User: A leucine sits on a strand of this target, between a glutamate and an aspartate. How does a nanobody fit such a site? The target is an SH3 domain-containing protein from Chryseobacterium.

Target: MKYIYPKESNTNFIIQDSDGFTNLRKEKNSSSQILQKINTGEQVEVLDQNGDWWLVVSKEGKKGYVHKSRIKSE

Starting nanobody: QVQLVESGGGVVQPGRSLRLSCAASGSLSSIDYIGWYRQAPGKQRELVASIYIPNNSKNYADSVKGRFTISRDNSKNTMYLQMNSLKPEDTAVYYCYALYLEDLSGGYVYVYRYWGQGTQVTVSS

Structure prediction before any mutation:
Amino acid sequence: MKYIYPKESNTNFIIQDSDGFTNLRKEKNSSSQILQKINTGEQVEVLDQNGDWWLVVSKEGKKGYVHKSRIKSE
Amino acid sequence: QVQLVESGGGVVQPGRSLRLSCAASGSLSSIDYIGWYRQAPGKQRELVASIYIPNNSKNYADSVKGRFTISRDNSKNTMYLQMNSLKPEDTAVYYCYALYLEDLSGGYVYVYRYWGQGTQVTVSS
Repeated sequence: MKYIYPKESNTNFIIQDSDGFTNLRKEKNSSSQILQKINTGEQVEVLDQNGDWWLVVSKEGKKGYVHKSRIKSE
Repeated sequence: QVQLVESGGGVVQPGRSLRLSCAASGSLSSIDYIGWYRQAPGKQRELVASIYIPNNSKNYADSVKGRFTISRDNSKNTMYLQMNSLKPEDTAVYYCYALYLEDLSGGYVYVYRYWGQGTQVTVSS
């Protein structure tokens, strides 16, 4: 049996973009390949917050970069 | 599989220091992300400090920069939070947190999340 967390696992980083979604990108720039779209209100796991492009994992399990202006702590 | 246990919390006066430890039952070398969160009464849990292990990138909350230092010792399966110049605002339960990312077929990852049980830090005169 896998380890079960006894407490709420919410890390409280969510996507917030007025367009209703943001792009998850392969590289730290707005012209790189789009790996997926992430809807506003979706939680992401933030791995690396160094610089303007944060490394995250989407709920679908894709790892990539999102601009920090589209990520909010709740 | 990893199990995390925090220690080192306590009651201290403002301006003093504490060092929190987080002992792991598994190997930290298999973990992709380690960090400390804290939660004060009536507030949401917030990130305090973290390390993204593949590139050793450290991050700190603005409220603790220059005062707190996160570190790890793989030989002891332990991570630390050195907390200097403590303030009443630092009063909270502190939790250690770790992520293991398992590569799946198709370029996807599965995220395993591990939380400690928490250790209380109280800064009061």

Advisor: That leucine, target L47, lies against binder Y33, Y52 and L101. Its neighbours E45 and D48 meet polar groups from CDR3 and CDR2, respectively. Numbering is sequential along each chain, not an antibody scheme. Every structure and binding effect here is computed, with no binder made or tested.

User: What do G106E, Y108D and R113K do? Binder G106 has no steady contact, Y108 rests on target E60, G61 and K62, and R113 touches target Y5 and pairs with E45.

Advisor: The modelled interaction gets weaker, so the start remains the working design. D108 forms a salt bridge with target K62, K113 keeps the E45 bridge but leaves Y5, and E106 finds no partner. Lost packing may outweigh the new charge pair.

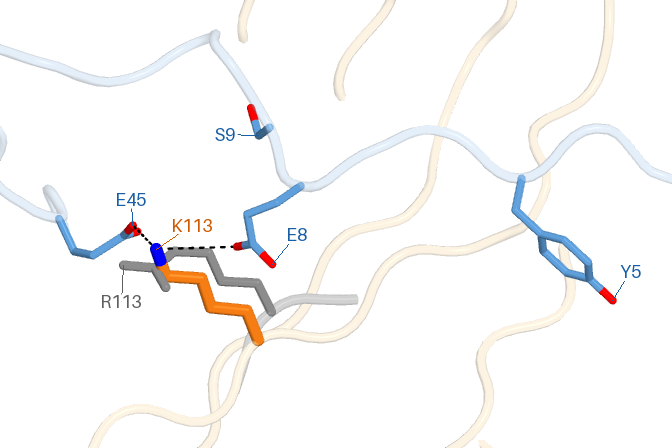
R113K near target Y5, E8, S9 and E45, with the old side chain gray, the new one orange and target residues blue. Here and below, any dashes link polar atoms that lie close in one sampled model; only those that persist from model to model count as bonds in the text.

User: And Y108D with L101I and V111L? Binder L101 lies on target L47, and V111 only grazes V57.

Advisor: This is a better predicted binder and becomes the working design. The pose shifts, with I101 still on target L47, D108 bridging to K62, and L111 reaching both E45 and V57. The longer leucine plausibly fills a gap, though the credit is shared.

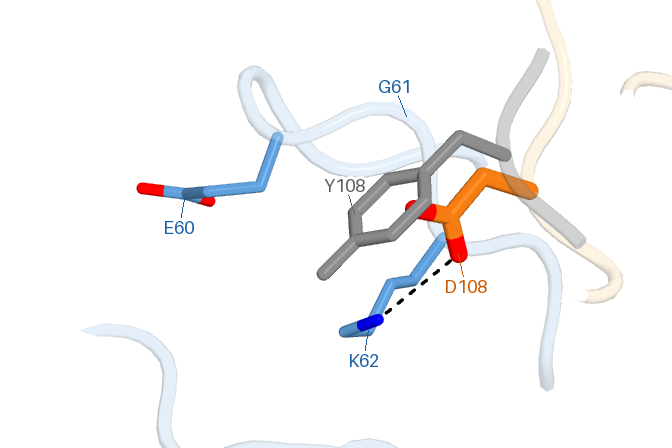
Y108D beside target E60, G61 and K62.

User: What about D103Y and G107T, where neither old residue holds a contact?

Advisor: Predicted affinity is higher, and both carry forward. Binder Y103 lies along target K63 and hydrogen bonds to it, as Y52 now also does. T107 touches target L35 and pairs backbone to backbone with K63. Recruiting two idle positions probably outweighs the contacts lost at target N10.

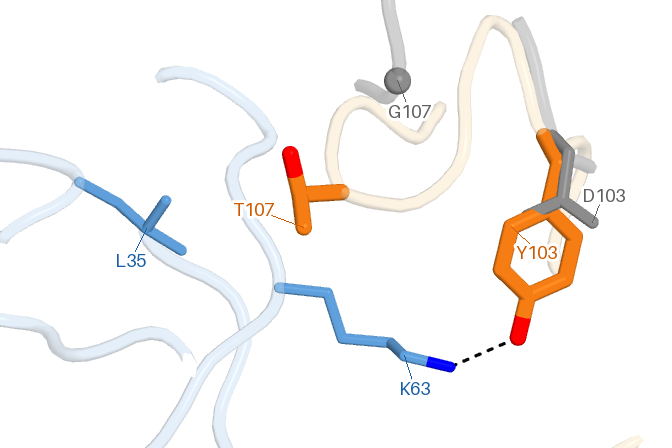
G107T and D103Y with target L35 and K63.

User: The next round tries Y33L, S57R, L99F and T107G. The old residues meet target L47, D48 and N50, E45, and L35 and K63, respectively.

Advisor: Together they are expected to hurt. L33 keeps its contact, R57 bridges to target D48, and F99 spreads over E45, L47 and V57. But the pose moves, G107 leaves L35 and K63, and binder Y52 and Y103 also release K63, a likely source of the loss.

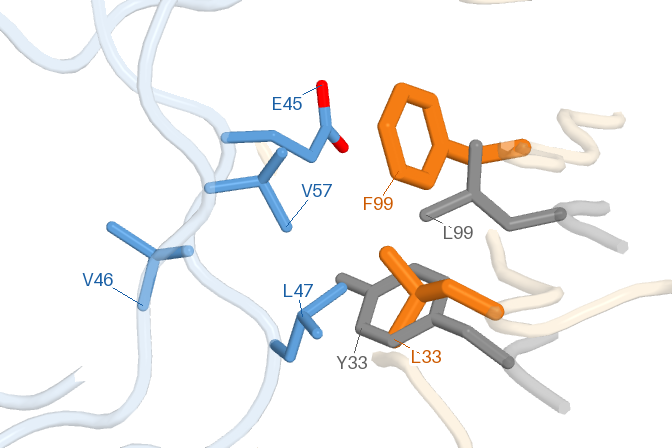
L99F and Y33L near target E45, V46, L47 and V57.

User: How do Y52T and T107D fare? Binder Y52 covers target L47, D48 and L55 and bonds to K63, while T107 holds L35 and K63.

Advisor: The pair is predicted to bind much worse. D107 keeps those contacts and adds a salt bridge to target K26. T52 bonds to the L47 backbone and touches D48, but no longer reaches L55 or K63, so the missing ring is the likelier cause.

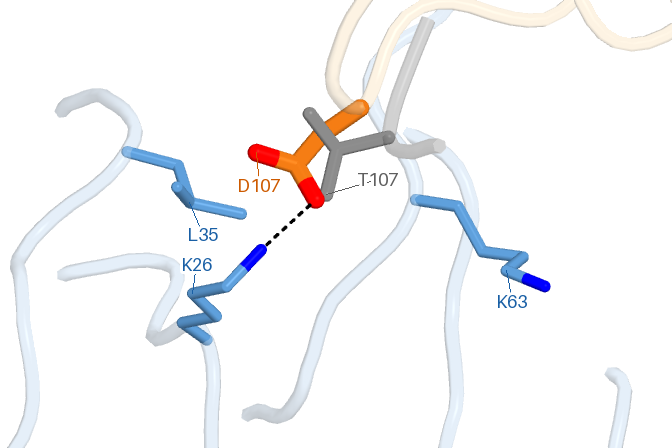
T107D among target K26, L35 and K63.

User: What of Y33L, L99I, D108G and Y110R? The first three positions contact target L47, E45 and K62, and Y110 has no steady partner.

Advisor: This is a far poorer predicted binder, with no reliable placement on the target. Removing a ring and a salt bridge could explain it, but there are no trustworthy contacts to check.

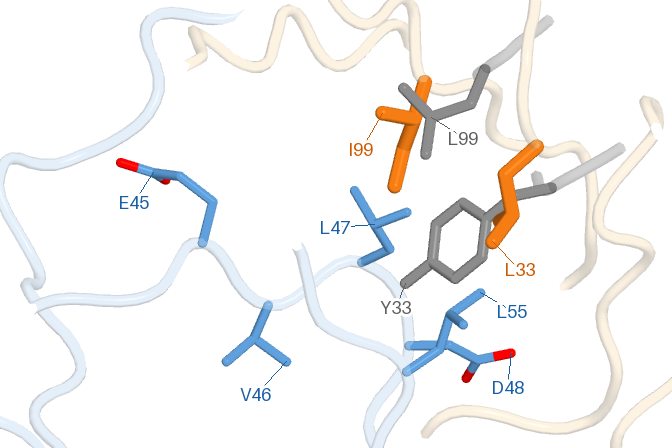
Y33L and L99I near target E45, V46, L47, D48 and L55.

User: Consider N59L, Y103D, D108R and V109F. Binder N59 bonds to target Q49, Y103 to K63 and D108 to K62. V109 touches V57, G61 and K63.

Advisor: Predicted affinity is much lower, and the model cannot settle on a complex. Arginine might repel target K62 and phenylalanine might crowd the strand, but neither effect is isolated.

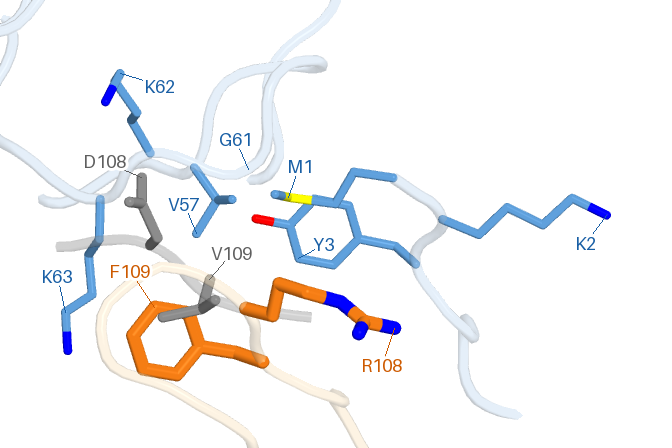
V109F and D108R with target residues including V57, G61, K62 and K63.

User: And S57T with L99K? Binder S57 hydrogen bonds to target D48 and N50, and L99 leans on E45.

Advisor: The modelled interaction gets much weaker. T57 keeps the D48 bond and K99 gains a salt bridge to E45, yet the pose shifts and binder L111 leaves target V57. A charge at 99 may disturb the nonpolar packing nearby.

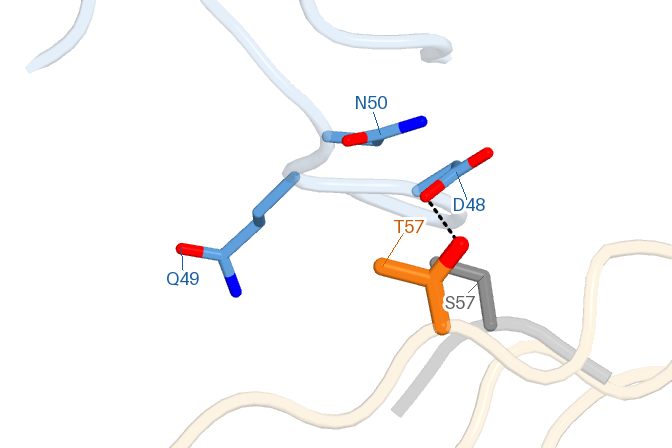
S57T beside target D48, Q49 and N50.

User: What happens with Y33R and I101D, both replacing residues that rest on target L47?

Advisor: They are expected to hurt badly, and no dependable pose emerges. Charged groups pressed against a leucine would give up water for little return, which is the probable reason.

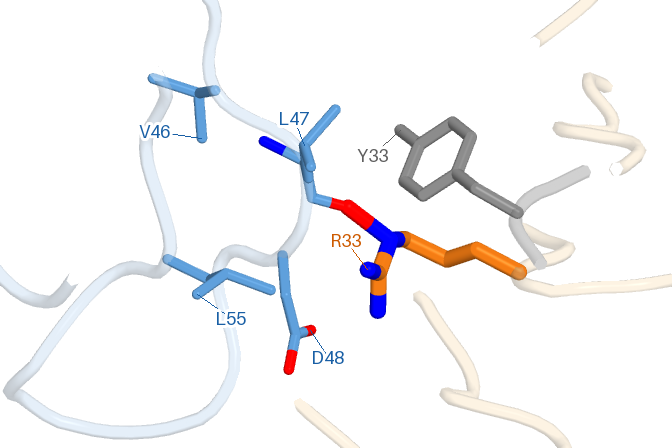
Y33R near target V46, L47, D48 and L55.

User: How about Y33F, L99I, G106E and R113K? Binder Y33 touches target L47, L99 and R113 meet E45, and G106 is free.

Advisor: This combination is predicted to bind better and is the new working design. F33, I99 and K113 keep the same partners, and E106 just brushes target K26. Binder N59 gains a bond to the Q49 backbone, while Y52 loses its bond to K63. These small changes do not clearly explain the gain. Three of the substitutions also appear in poorer designs, so context seems to matter.

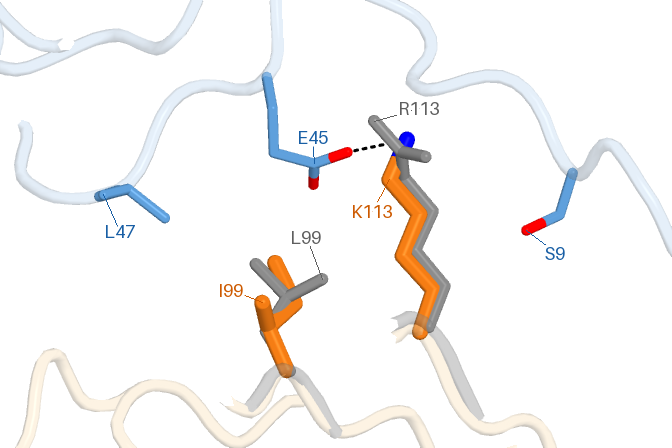
R113K and L99I with target S9, E45 and L47.

User: Then T107V, D108Q, Y110R and K113R? Binder T107 holds target L35 and K63, D108 pairs with K62, Y110 is idle, and K113 pairs with E45.

Advisor: Predicted affinity is essentially unchanged, and the working design stays. V107 keeps threonine's contacts, suggesting the hydroxyl is dispensable. Q108 trades the salt bridge for hydrogen bonds to target K62 and the E60 and G61 backbone, perhaps an even exchange. R113 retains E45 and adds S9, and R110 stays free.

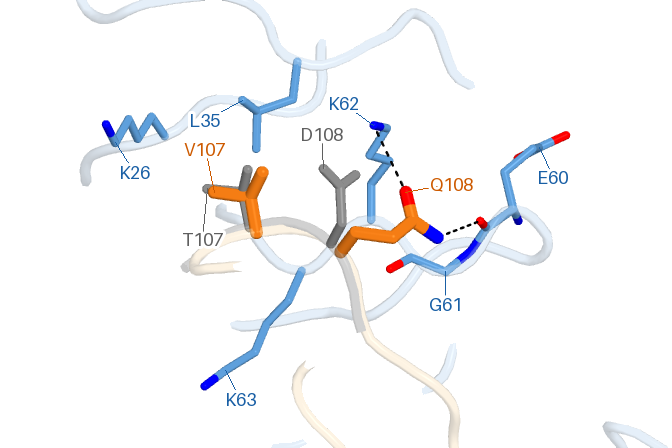
T107V and D108Q near target K26, L35 and E60 through K63.

User: What do Y52R, I99V and L111I give? Binder Y52 covers target L47, D48 and L55, I99 touches E45, and L111 touches E45 and V57.

Advisor: They give a much poorer predicted binder whose position is uncertain. Exchanging the ring for a charge may spoil the leucine patch, though the two subtler changes could contribute.

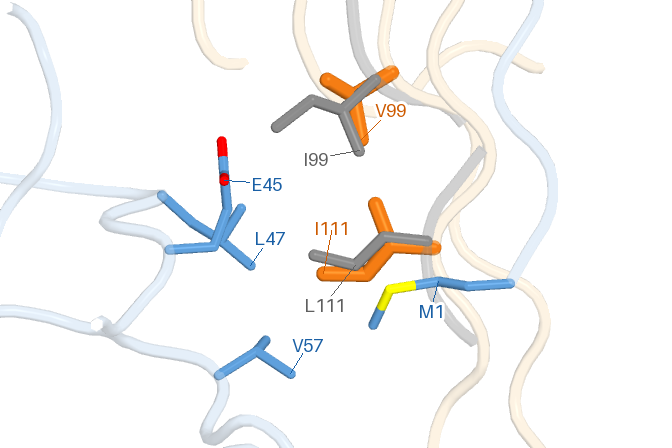
L111I and I99V near target M1, E45, L47 and V57.

User: And Y52H, at that same patch, with Y97R? Binder Y97 lies against target E45 and hydrogen bonds to it.

Advisor: Predicted affinity is lower. H52 keeps all three neighbours and bonds to target D48, while R97 forms a salt bridge with E45 but no longer packs against it. The pose shifts and binder N59 loses its backbone bond to Q49. The new polar links apparently fail to replace two tyrosines.

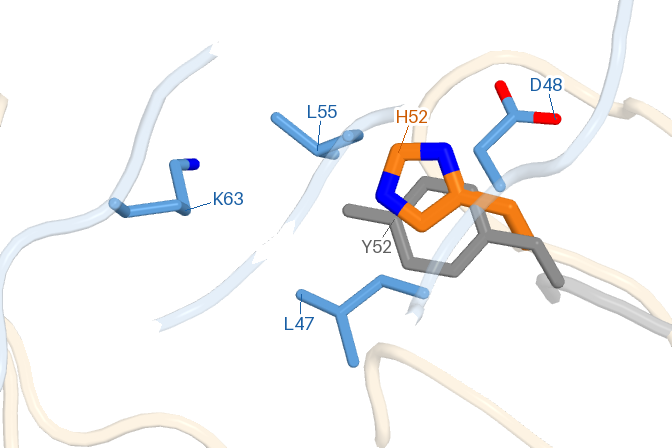
Y52H with target L47, D48, L55 and K63.

User: What about N55R and V109S? Binder N55 bonds to target D48, and V109 touches V57 and K63 while pairing with the G61 backbone.

Advisor: This design is predicted to bind far worse. R55 bridges to target D48 but comes close to the positive K28. S109 keeps the backbone pairing yet loses valine's packing. Repulsion and lost nonpolar contact may both count.

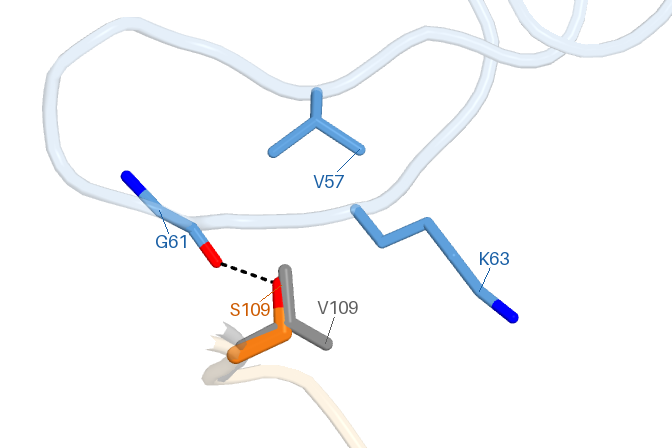
V109S beside target V57, G61 and K63.

User: How do F33Y, I99A and V109M do? The old residues sit on target L47, E45, and V57 and K63, respectively.

Advisor: The modelled interaction gets far weaker, without a credible pose. Earlier working designs carry Y33, so suspicion falls more on alanine leaving a gap or methionine fitting poorly.

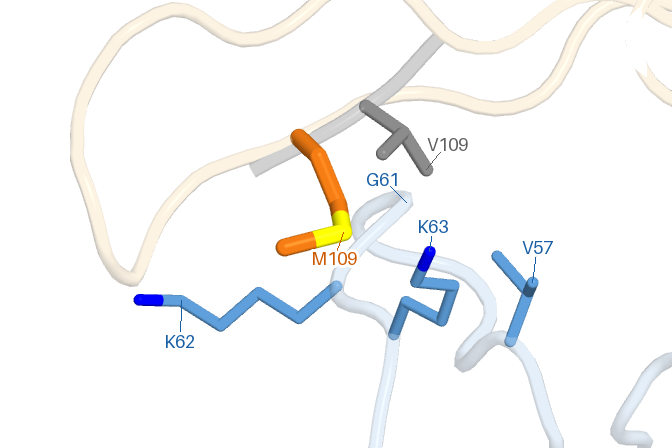
V109M near target V57, G61, K62 and K63.

User: And N55D, S57G, Y97F and K113P? Binder N55 and S57 bond to target D48, and Y97 and K113 to E45.

Advisor: These are expected to hurt greatly, and the binder cannot be placed with confidence. Each removes a hydrogen bond donor facing an acid, and D55 adds a like charge, which plausibly undoes both anchors.

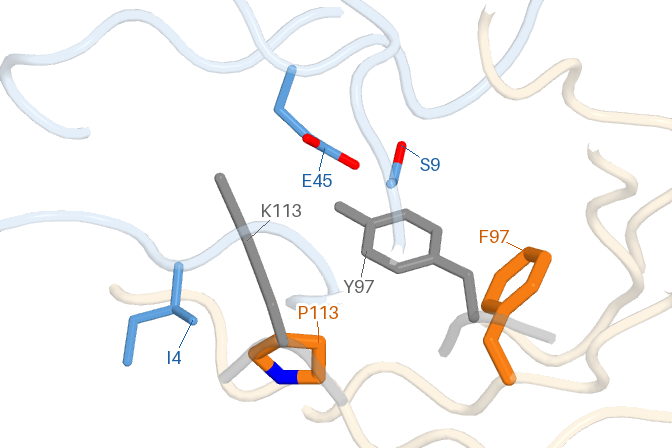
K113P and Y97F near target I4, S9 and E45.

User: Which design comes out best, and what does this target want?

Advisor: The best carries Y33F, L99I, L101I, D103Y, G106E, G107T, Y108D, V111L and R113K. It is predicted to bind far better than the start, with a confidently modelled interface.

Final nanobody: QVQLVESGGGVVQPGRSLRLSCAASGSLSSIDFIGWYRQAPGKQRELVASIYIPNNSKNYADSVKGRFTISRDNSKNTMYLQMNSLKPEDTAVYYCYAIYIEYLSETDVYLYKYWGQGTQVTVSS

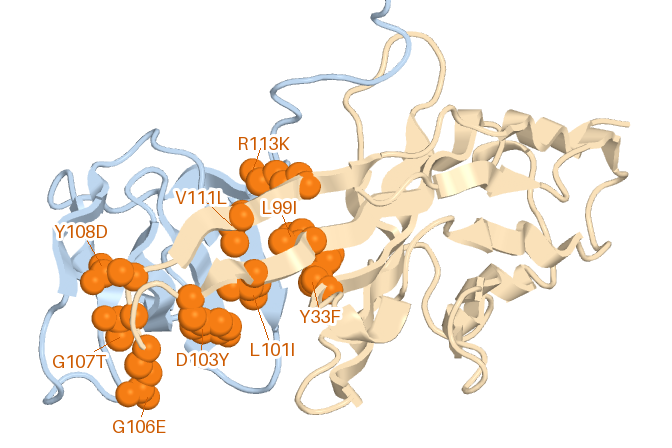
The final complex, with the target pale blue, the binder pale orange and side chains that differ from the start as orange spheres.

Since substitutions always come in groups, individual preferences are inferences. The predictions favor aromatic cover for target L47, from binder F33 and Y52, and medium nonpolar side chains at 99, 109 and 111 over target E45 and V57. The target's acids want donors: binder N55 and S57 for D48, and Y97 plus lysine or arginine at 113 for E45.

Along target G61 to K63, the predictions favor backbone pairing from binder 107 and 109, with tyrosine at 103, threonine or valine at 107, and aspartate or glutamine at 108. They disfavor charges against the leucine patch, smaller side chains at 52, 99 or 109, and new salt bridges that come at the cost of packing.